The target is a DUF218 domain-containing protein from Streptomycetaceae.

Target sequence: MDVPIRRPTLPRSRRAQRRGYQAVVLLTVAGLAPVTGLHLYAGDRVRSVQRVPARDVTMVLGAGVRGDRPSELLARRLDVALRLYRSGKTRVILVSGDGGGNRHDETKVMRRYLVERGVPDKRVVSDDSGFSTWESCARAKRIFGVERMIVVTQSFHLRRALALCKAAGIDAYGVPDRSLTWGHIGPTVYGTGREVLAAIKATGTIVFKPDPRVTARPSDAIRRALAD

Starting minibinder: EEDYDEEEEEEEYEDEEDEEYEEVLYEYDEFQKKMFVSLLKTLLKILAYLNSDNFDFDQVKKYFKQFLLKVFGYFFFQIIFQLLI

Predicted starting complex, target first:
């Protein structure tokens, strides 16, 4: 009987262990690559209020309301927009969120917050159908004709928002609120998983650029709001 | 004179606080980009090693330990960044 020369291969249990390591690495790459890609695609576009280039329009993304008041996160975003307006960095504030339905009027709450704090009502424009970050960006471009703007949201969302607005064809800078937000979505396993899924979804959105759920004819509301 | 110096120091402290915030914001943003790229590069090197002819499980465990140390360093930097605000 010819005994075959045993080749230097791993034992069956070690081959399975090698395959397990390979699977873990591949899965981790599949999650990390979209996050890395979004950061690189967004570019060097994060600025403070003091350093951001002036832009005629600032968009504030919705973050929910509590009754007739903005949520804590939303109020922080609006305060950044107020600082931008007061410092002359921006002239019109586009509030984008859920302004309709039979539940609440987020954009009405956002508008009231700004007007009560000194922004002329003429200088606030509402997009009542900004149901997601992508839709807010796409509608700002396609319906409101915004080519360049400042986007305001929390720092943990800002890079994804910048990537999505870039994909919508907008030349955007991002100004985060000053609040520390790491603890809400930081290093927890649940928070990490949500960031991975959000990055995968955003990557798909950047590639496919789906139409907003609610379409409308182009609006001149931004042009009217910029007019003296 | 001492009152003038105190007012100038308060004004300089406010300006320095704004510059420190901007510097921290910039460092945070640059750190995140560099860390994600570094983590991805490290994983790709581990994958290449796992596919190589000279595979060694003890070396793989060392690479995973190094990767986990990088992840831990990232979270530690996040904590430090939050403390600087």
């Amino acid at each position: 009987m010819d005994v075959p020369i045993r080749r230097p291969t791993l034992p069956r249990s070690r081959r399975a262990q090698r395959r397990g390591y390979q699977a873990v690495v591949l899965l981790t790459v599949a999650g990390l690559a979209p996050v890395t890609g979004l950061h690189l695609y967004a570019g060097d576009r994060v600025r403070s209020v003091q350093r951001v280039p002036a832009r005629d329009v600032t968009m504030v993304l919705g973050a929910g309301v509590r009754g007739d008041r903005p949520s804590e996160l939303l109020a922080r975003r609006l305060d950044v927009a107020l600082r931008l307006y007061r410092s002359g960095k921006t002239r019109v504030i586009l509030v984008s969120g859920d302004g309709g339905g039979n539940r609440h009027d987020e954009t009405k709450v956002m508008r009231r917050y700004l007007v009560e704090r000194g922004v002329p009502d003429k200088r606030v424009v509402s997009d009542d159908s900004g149901f997601s970050t992508w839709e807010s960006c796409a509608r700002a471009k396609r319906i409101f004709g915004v080519e360049r703007m400042i986007v305001v949201t929390q720092s943990f969302h800002l890079r994804r928002a910048l990537a999505l607005c870039k994909a919508a064809g907008i030349d955007a800078y991002g100004v985060p609120d000053r609040s520390l937000t790491w603890g809400h979505i930081g290093p927890t396993v649940y928070g990490t998983g949500r960031e991975v899924l959000a990055a995968i979804k955003a990557t798909g959105t950047i590639v496919f650029k789906p139409d907003p759920r609610v379409t409308a004819r182009p609006s001149d509301a931004i042009r009217r709001a910029l007019a003296d | 004179e001492e009152d003038y110096d105190e007012e100038e120091e308060e004004e300089e402290y406010e300006d320095e606080e704004d510059e420190e915030y901007e510097e921290v914001l910039y460092e945070y943003d640059e750190f995140q980009k560099k860390m994600f790229v570094s983590l991805l590069k490290t994983l790709l090197k581990i994958l290449a090693y796992l596919n190589s002819d000279n595979f060694d499980f003890d070396q793989v465990k060392k690479y995973f330990k190094q990767f986990l140390l990088k992840v831990f360093g990232y979270f530690f930097f996040q904590i430090i960044f939050q403390l600087l605000i």

Every structure and effect on binding here is a model's prediction, plausible but unmeasured.

Q: The starting binder is the incumbent, or best design so far. Its Phe57 lies against target Arg14, Gln17, Arg18 and Tyr21, while Ile79 has no steady contact. What do Phe57Asp and Ile79Val do?

A: Predicted binding is reduced. The pose shifts, Asp57 hydrogen-bonds to target Gln17 and Tyr21, and Val79 meets Val189 and Thr192. In this setting, these contacts may not repay the loss of the broad ring.

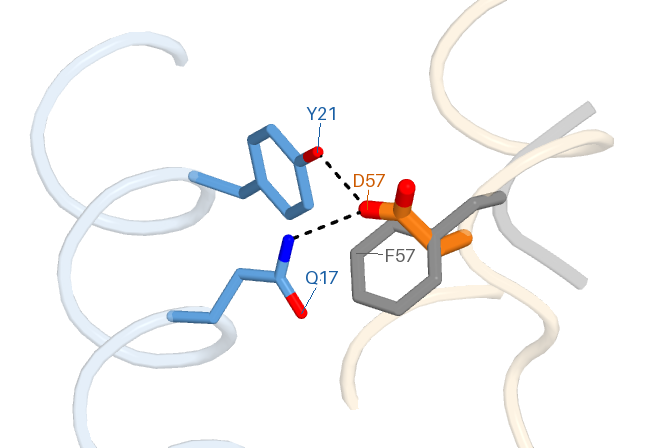
Phe57Asp near target Gln17 and Tyr21, with the old binder overlaid on the new pose, the old side chain gray, the new orange and target residues blue. Only one of the repeated predictions is pictured each time, with dashes for its possible hydrogen bonds; the text counts only contacts that most of the models share.

Q: Binder Gln32 touches target His39, and Asn51 hydrogen-bonds to target Gln22. What if Gln32Leu and Asn51Glu accompany Phe57Asp?

A: This is a poorer predicted binder. Positions 32 and 51 keep their partners, and Asp57 forms a salt bridge with target Arg14. The pose shifts and contacts with target Val35 and Pro176 are lost, perhaps offsetting that bridge.

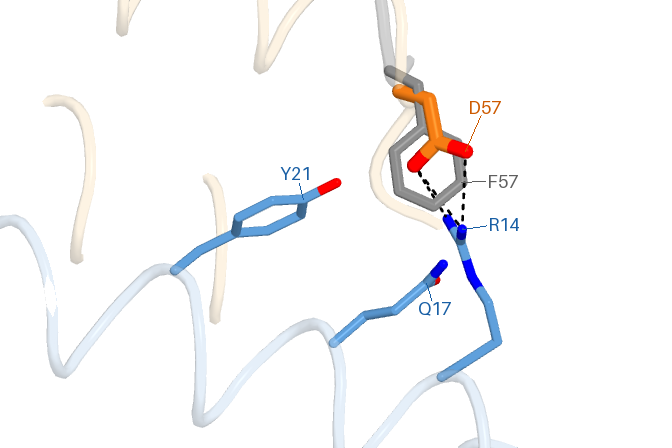
Phe57Asp near target Arg14, Gln17 and Tyr21, with the old binder overlaid on the new pose.

Q: In the binder's second helix, Val60 rests on target Tyr21 and Leu83 has no steady partner. How do Val60Ile and Leu83Met fare?

A: Predicted binding is essentially unchanged. Ile60 keeps the same partner and Met83 reaches target Ile185. Both changes preserve hydrophobic character, which may explain the tolerance.

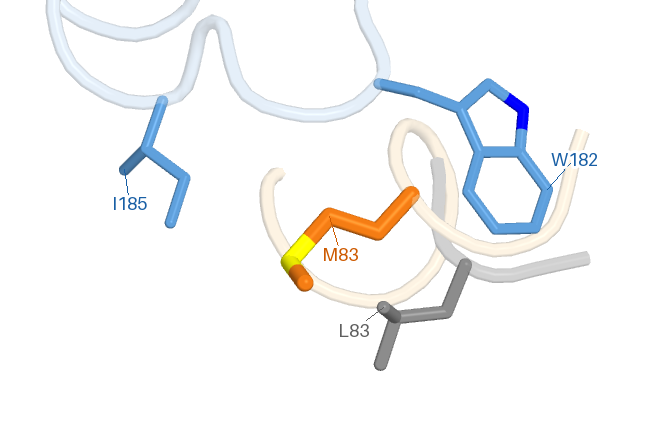
Leu83Met near target Trp182 and Ile185.

Q: The binder's loop residue Phe55 touches target Leu10 and Arg18, Val60 touches target Tyr21, and Gln78 touches Trp182. What follows from Phe55Tyr, Val60Glu and Gln78Leu?

A: Predicted binding is greatly reduced. In a shifted pose, Tyr55 keeps only target Arg18, Glu60 leaves Tyr21, and Leu78 moves to Thr192. Putting a charge where a hydrophobic side chain met a ring is a plausible cost, though it is not isolated.

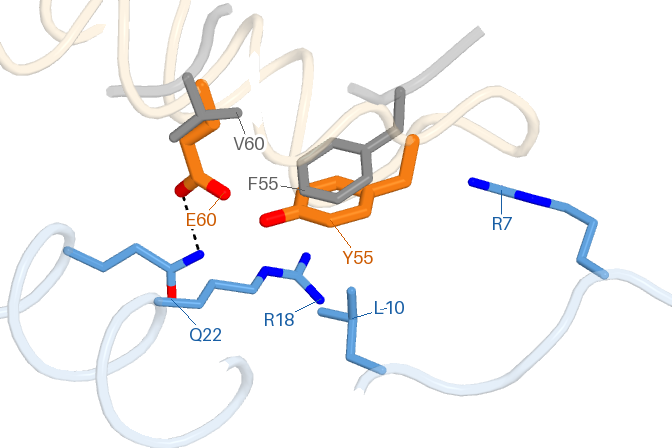
Phe55Tyr and Val60Glu near target Arg7, Leu10, Arg18 and Gln22, with the old binder overlaid on the new pose.

Q: Binder Leu25 sits against target Val46 and Pro176, while Leu39 and Ile85 only graze target Leu32 and Leu180, respectively. What about Leu25Phe, Leu39Tyr and Ile85Leu?

A: The set is expected to hurt. Phe25 adds target Ser155, and Tyr39 and Leu85 settle against their partners. Binder Phe36 loses target Leu32, so the larger rings may displace existing packing.

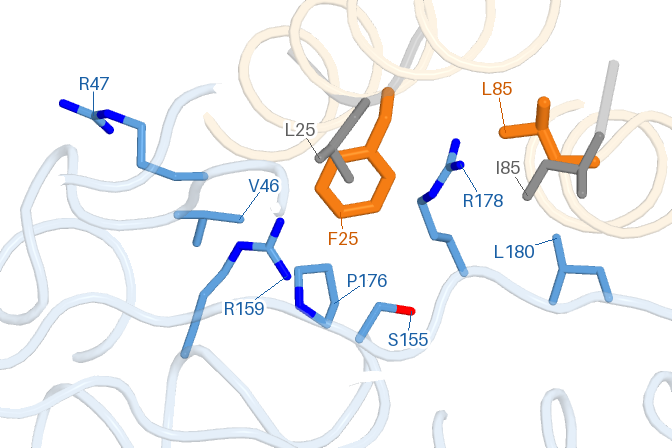
Leu25Phe and Ile85Leu near target Val46, Arg47, Ser155, Arg159, Pro176, Arg178 and Leu180.

Q: Binder Gln82 lies against target Trp182. What happens when Gln82Met is paired with Phe55Tyr, at the loop position touching target Leu10 and Arg18?

A: Predicted binding stays about level. Tyr55 keeps both partners, and Met82 brushes target Leu180, Thr181 and Trp182. Tyrosine seems an adequate substitute here, pointing suspicion at its companions in the earlier design.

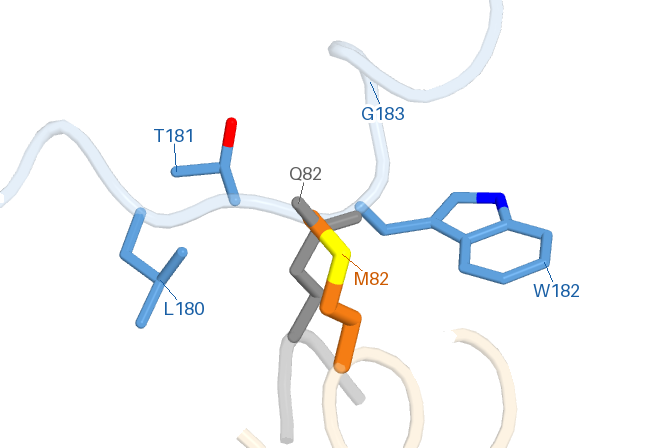
Gln82Met near target Leu180, Thr181, Trp182 and Gly183.

Q: Binder Tyr21 leans on target Arg178, and Ile79 has no regular partner. What is the effect of Tyr21His with Ile79Val?

A: There is no clear change in predicted binding. His21 keeps target Arg178 and Val79 touches Trp182. A smaller flat ring can apparently serve against the arginine.

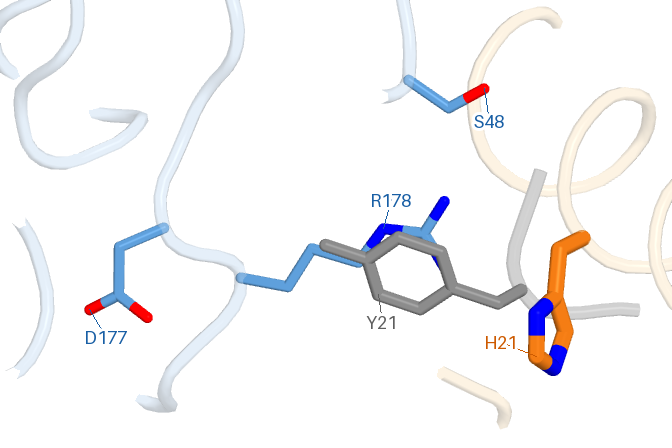
Tyr21His near target Ser48, Asp177 and Arg178.

Q: Binder Val37 touches target Leu40, Phe57 covers the patch around target Arg18, and Ile85 skims Leu180. How does a design with Val37Arg, Phe57Asp and Ile85Asp do?

A: It is a far poorer predicted binder. The model cannot place it with confidence, so no contacts explain the result. Replacing three hydrophobic side chains with charges may simply be too much at once.

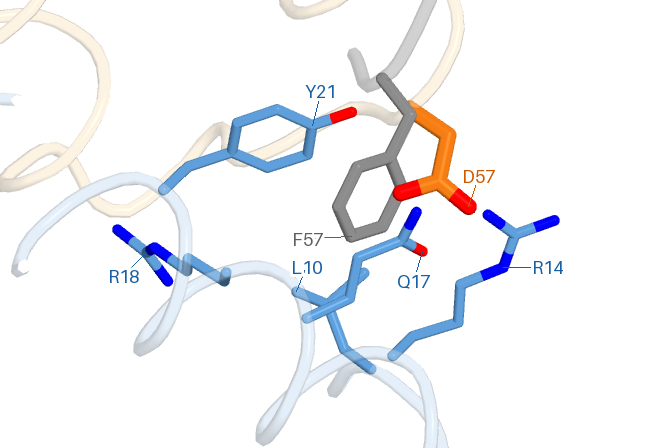
Phe57Asp near target Leu10, Arg14, Gln17, Arg18 and Tyr21, with the variant overlaid on the earlier design's pose.

Q: Binder Gln32 touches target His39. Leu50 nestles among target Tyr21, Gln22 and Val25, its backbone hydrogen-bonded to Arg18. What do Gln32Glu and Leu50Phe bring?

A: Predicted binding is reduced. Glu32 gains a hydrogen bond to target His39 and a salt bridge with Arg159, and Phe50 adds packing against Arg18. However, binder Asn51 loses its hydrogen bond to target Gln22, possibly because the neighbouring ring crowds it.

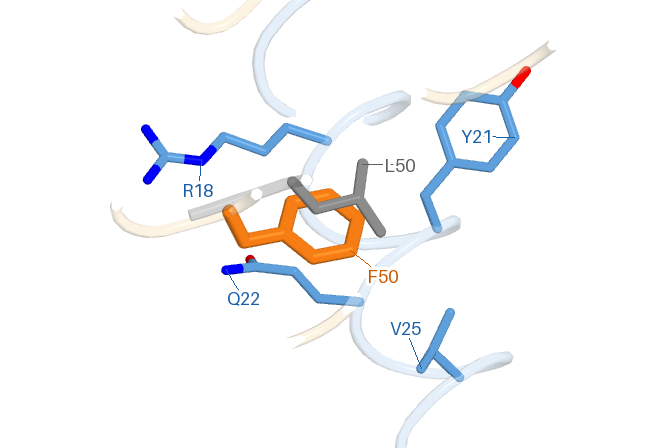
Leu50Phe near target Arg18, Tyr21, Gln22 and Val25.

Q: Binder Leu43, in the first helix, presses against target Thr28 and Val29. What if Leu43Ala joins the earlier pair, Phe57Asp and Ile79Val?

A: Predicted binding is improved, and all three changes pass into the new incumbent. The pose shifts: Ala43 only brushes target Val25 and Val29, Asp57 forms a salt bridge with Arg14, and Val79 meets Thr192. Leu43Ala alone separates this design from the first one, so it makes the difference in this background. Less bulk probably lets the helices settle differently against the target.

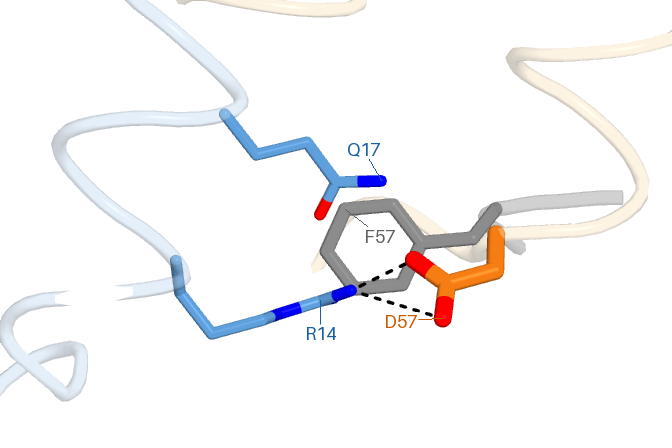
Phe57Asp near target Arg14 and Gln17, with the old binder overlaid on the new pose.

Q: In this incumbent, Leu39 skims target Leu32, and Val71 touches target Thr28 and Leu32. Phe55 contacts target Leu10, Arg14 and Arg18, with a backbone hydrogen bond to Arg14. What of Leu39Asn, Phe55Tyr and Val71Ile?

A: Together they are expected to hurt badly. Asn39 has no steady contact, Tyr55 keeps only target Arg18, and Ile71 loses Leu32. Since tyrosine was tolerated before, disturbed hydrophobic packing around target Leu32 is a likelier cause.

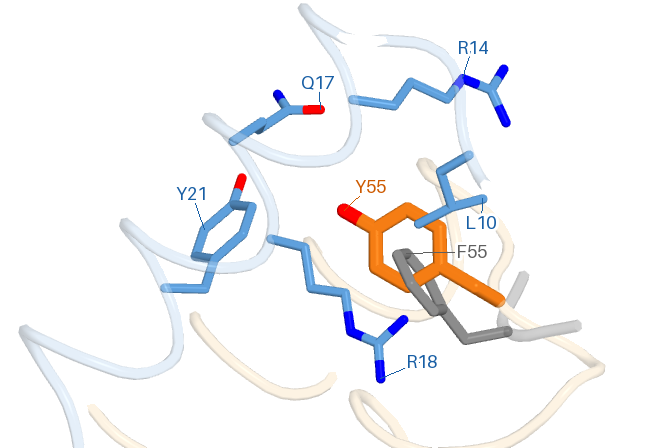
Phe55Tyr near target Leu10, Arg14, Gln17, Arg18 and Tyr21.

Q: Binder Leu40 grazes target Val29, Leu47 lies across Gln22, Val25 and Leu26, and Leu83 touches Thr188. How do Leu40Phe, Leu47Ala and Leu83Ile compare?

A: The design is a poorer predicted binder. Phe40 gains nothing, Ile83 adds target Trp182, and Ala47 retains just a slight touch on Gln22. Alanine probably leaves the target's hydrophobic Val25 and Leu26 poorly covered.

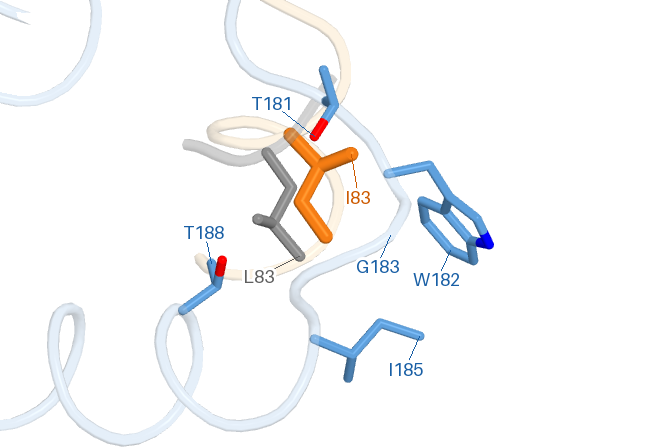
Leu83Ile near target Thr181, Trp182, Gly183, Ile185 and Thr188.

Q: At the binder's C-terminus, Leu83 touches target Thr188 and the backbone of Ile85 hydrogen-bonds to Ser155. What comes of Leu83Met and Ile85Gln?

A: This is a better predicted binder, and the incumbent takes on both changes. Met83 spans target Ile185 and Thr188, while Gln85 loses the hydrogen bond and brushes Ser155, Phe156, Arg178 and Leu180. Methionine's reach and a polar end residue may suit this pose. Leu83Met brought no gain in an earlier pairing, so neither change can take sole credit.

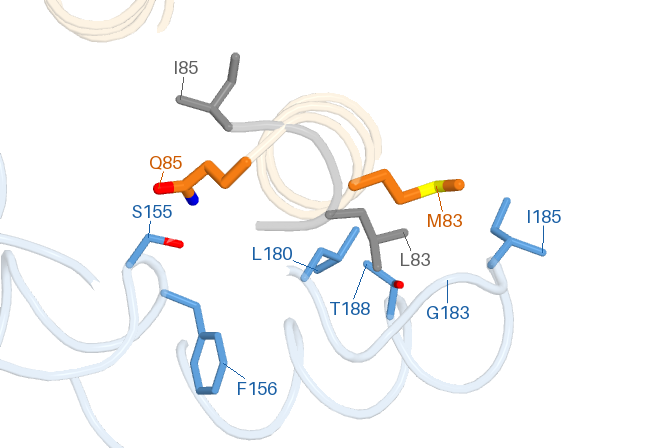
Leu83Met and Ile85Gln near target Ser155, Phe156, Leu180, Gly183, Ile185 and Thr188.

Q: Binder Leu25 touches target Val46, Asp29 forms a salt bridge with Arg159, and Phe76 has no steady contact. What do Leu25Asp, Asp29Met and Phe76Met do?

A: Predicted binding is reduced. Asp25 takes over the bridge but leaves target Val46, Met29 rests on His39 and Arg159, and Met76 stays unpartnered. Moving the acid seems to cost hydrophobic contact, and hydrogen bonds to target Thr36 and Ser48 also disappear.

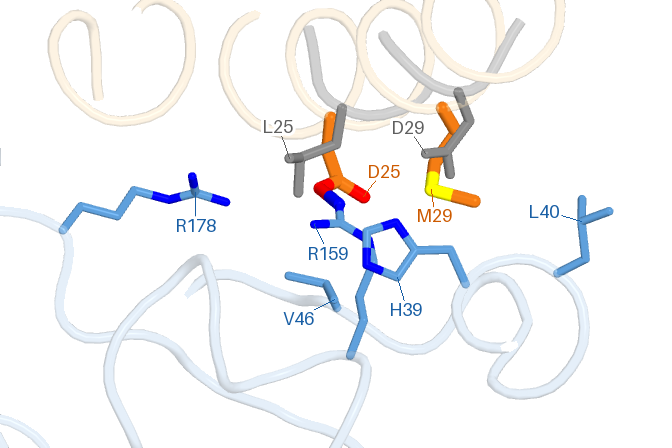
Asp29Met and Leu25Asp near target His39, Leu40, Val46, Arg159 and Arg178.

Q: In the binder's loop, Ser52 has no steady partner and Phe55 lies against target Arg14 and Arg18. How do Ser52Asn and Phe55Tyr fare?

A: Predicted binding is about the same. Asn52 finds no partner, while Tyr55 keeps the old contacts and adds hydrogen bonds to target Gln17 and the Arg18 backbone. These may merely replace bonds to water.

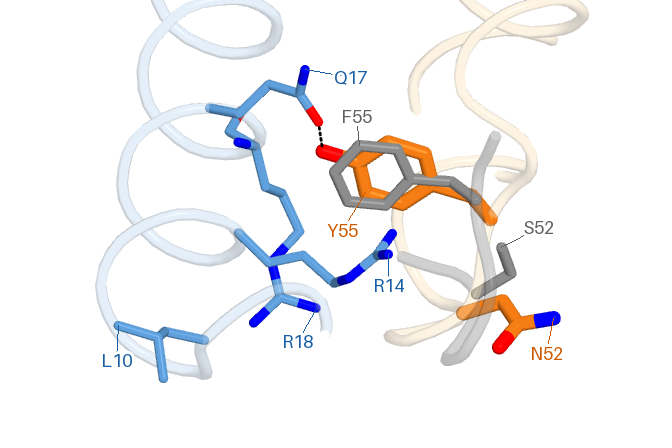
Phe55Tyr and Ser52Asn near target Leu10, Arg14, Gln17 and Arg18.

Q: Binder Tyr21 leans on target Arg178, Asp29 pairs with Arg159, and Phe75 covers Val189, Thr192, Gly193 and Val196. What follows from Tyr21Lys, Asp29Ser and Phe75Leu?

A: The combination is expected to hurt. Lys21 puts a positive charge beside target Arg178, Ser29 gives up the salt bridge, and Leu75 leaves its patch to graze Leu32. Any of these could contribute.

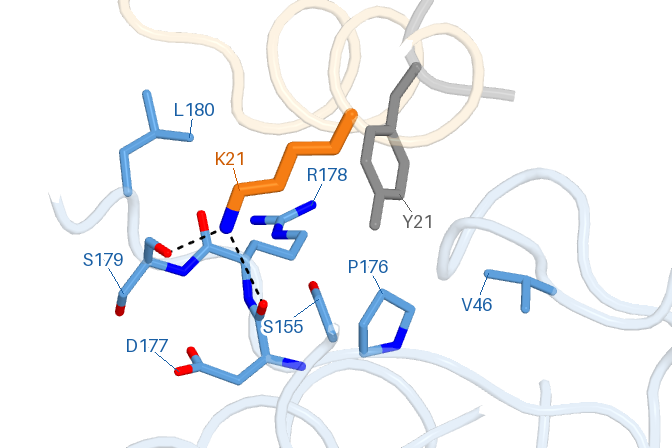
Tyr21Lys near target Val46, Ser155, Pro176, Asp177, Arg178, Ser179 and Leu180.

Q: Binder Tyr21 touches target Arg178, Tyr28 touches His39, and Phe55 touches Arg14 and Arg18. What about Tyr21Asp, Tyr28Leu and Phe55Glu?

A: The result is a poorer predicted binder. Asp21 and Leu28 have no steady contacts, and Glu55 only skims target Leu10 and Arg18. Neither acid forms a salt bridge, suggesting that these arginines are better met by flat rings.

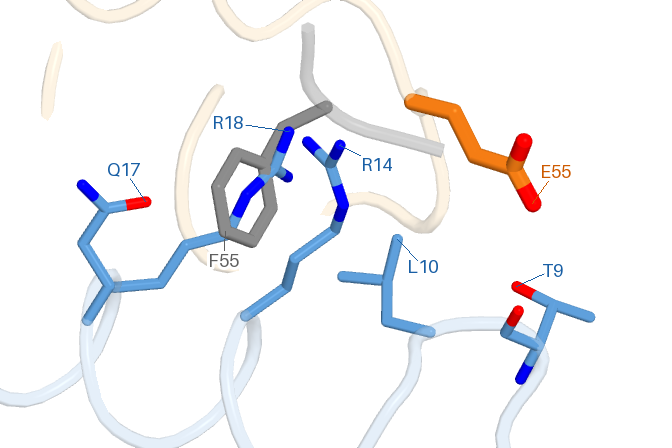
Phe55Glu near target Thr9, Leu10, Arg14, Gln17 and Arg18.

The best design overall carries Leu43Ala, Phe57Asp, Ile79Val, Leu83Met and Ile85Gln. It is a far better predicted binder than the start, with a confidently modelled interface.

Final sequence: EEDYDEEEEEEEYEDEEDEEYEEVLYEYDEFQKKMFVSLLKTALKILAYLNSDNFDDDQVKKYFKQFLLKVFGYFFFQVIFQMLQ

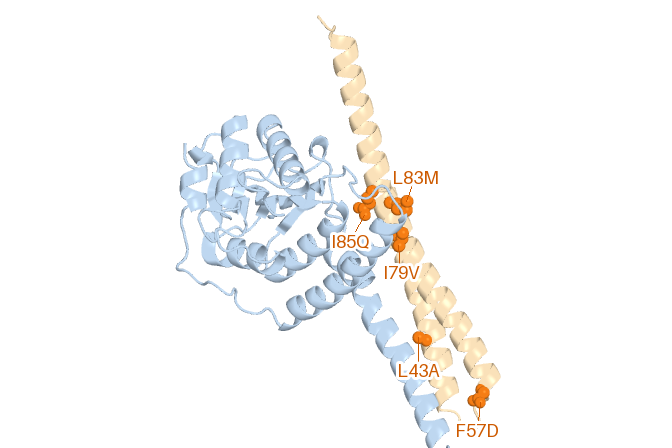
The final complex, with the target pale blue, the binder pale orange and side chains that differ from the start as orange spheres.

The predictions favor a binder that covers the target's helical face from Tyr21 to Ala33 with hydrophobic side chains, here Phe36, Ile46, Leu47, Leu50, Val60, Phe64, Phe67 and Val71, while keeping position 43 small. Binder Phe75, Val79 and Met83 cover a second patch, from target Ile185 to Val196, and Leu25 meets target Val46.

Around these patches, the predictions favor acids at binder positions 19, 22, 29 and 57, facing target Arg51, Arg159 and Arg14, although Asp57 appears in an improved design only alongside Ala43. Binder Gln32 and Asn51 supply hydrogen bonds. Rings seem best at position 21 (tyrosine or histidine) and position 55 (phenylalanine or tyrosine).

The predictions disfavor designs that put charges at binder positions 21, 25, 37, 55 or 60, shrink Leu47 or Phe75, remove Asp29, or enlarge Leu25, Leu39 or Leu50. These changes were all made in groups, so each warning is an inference.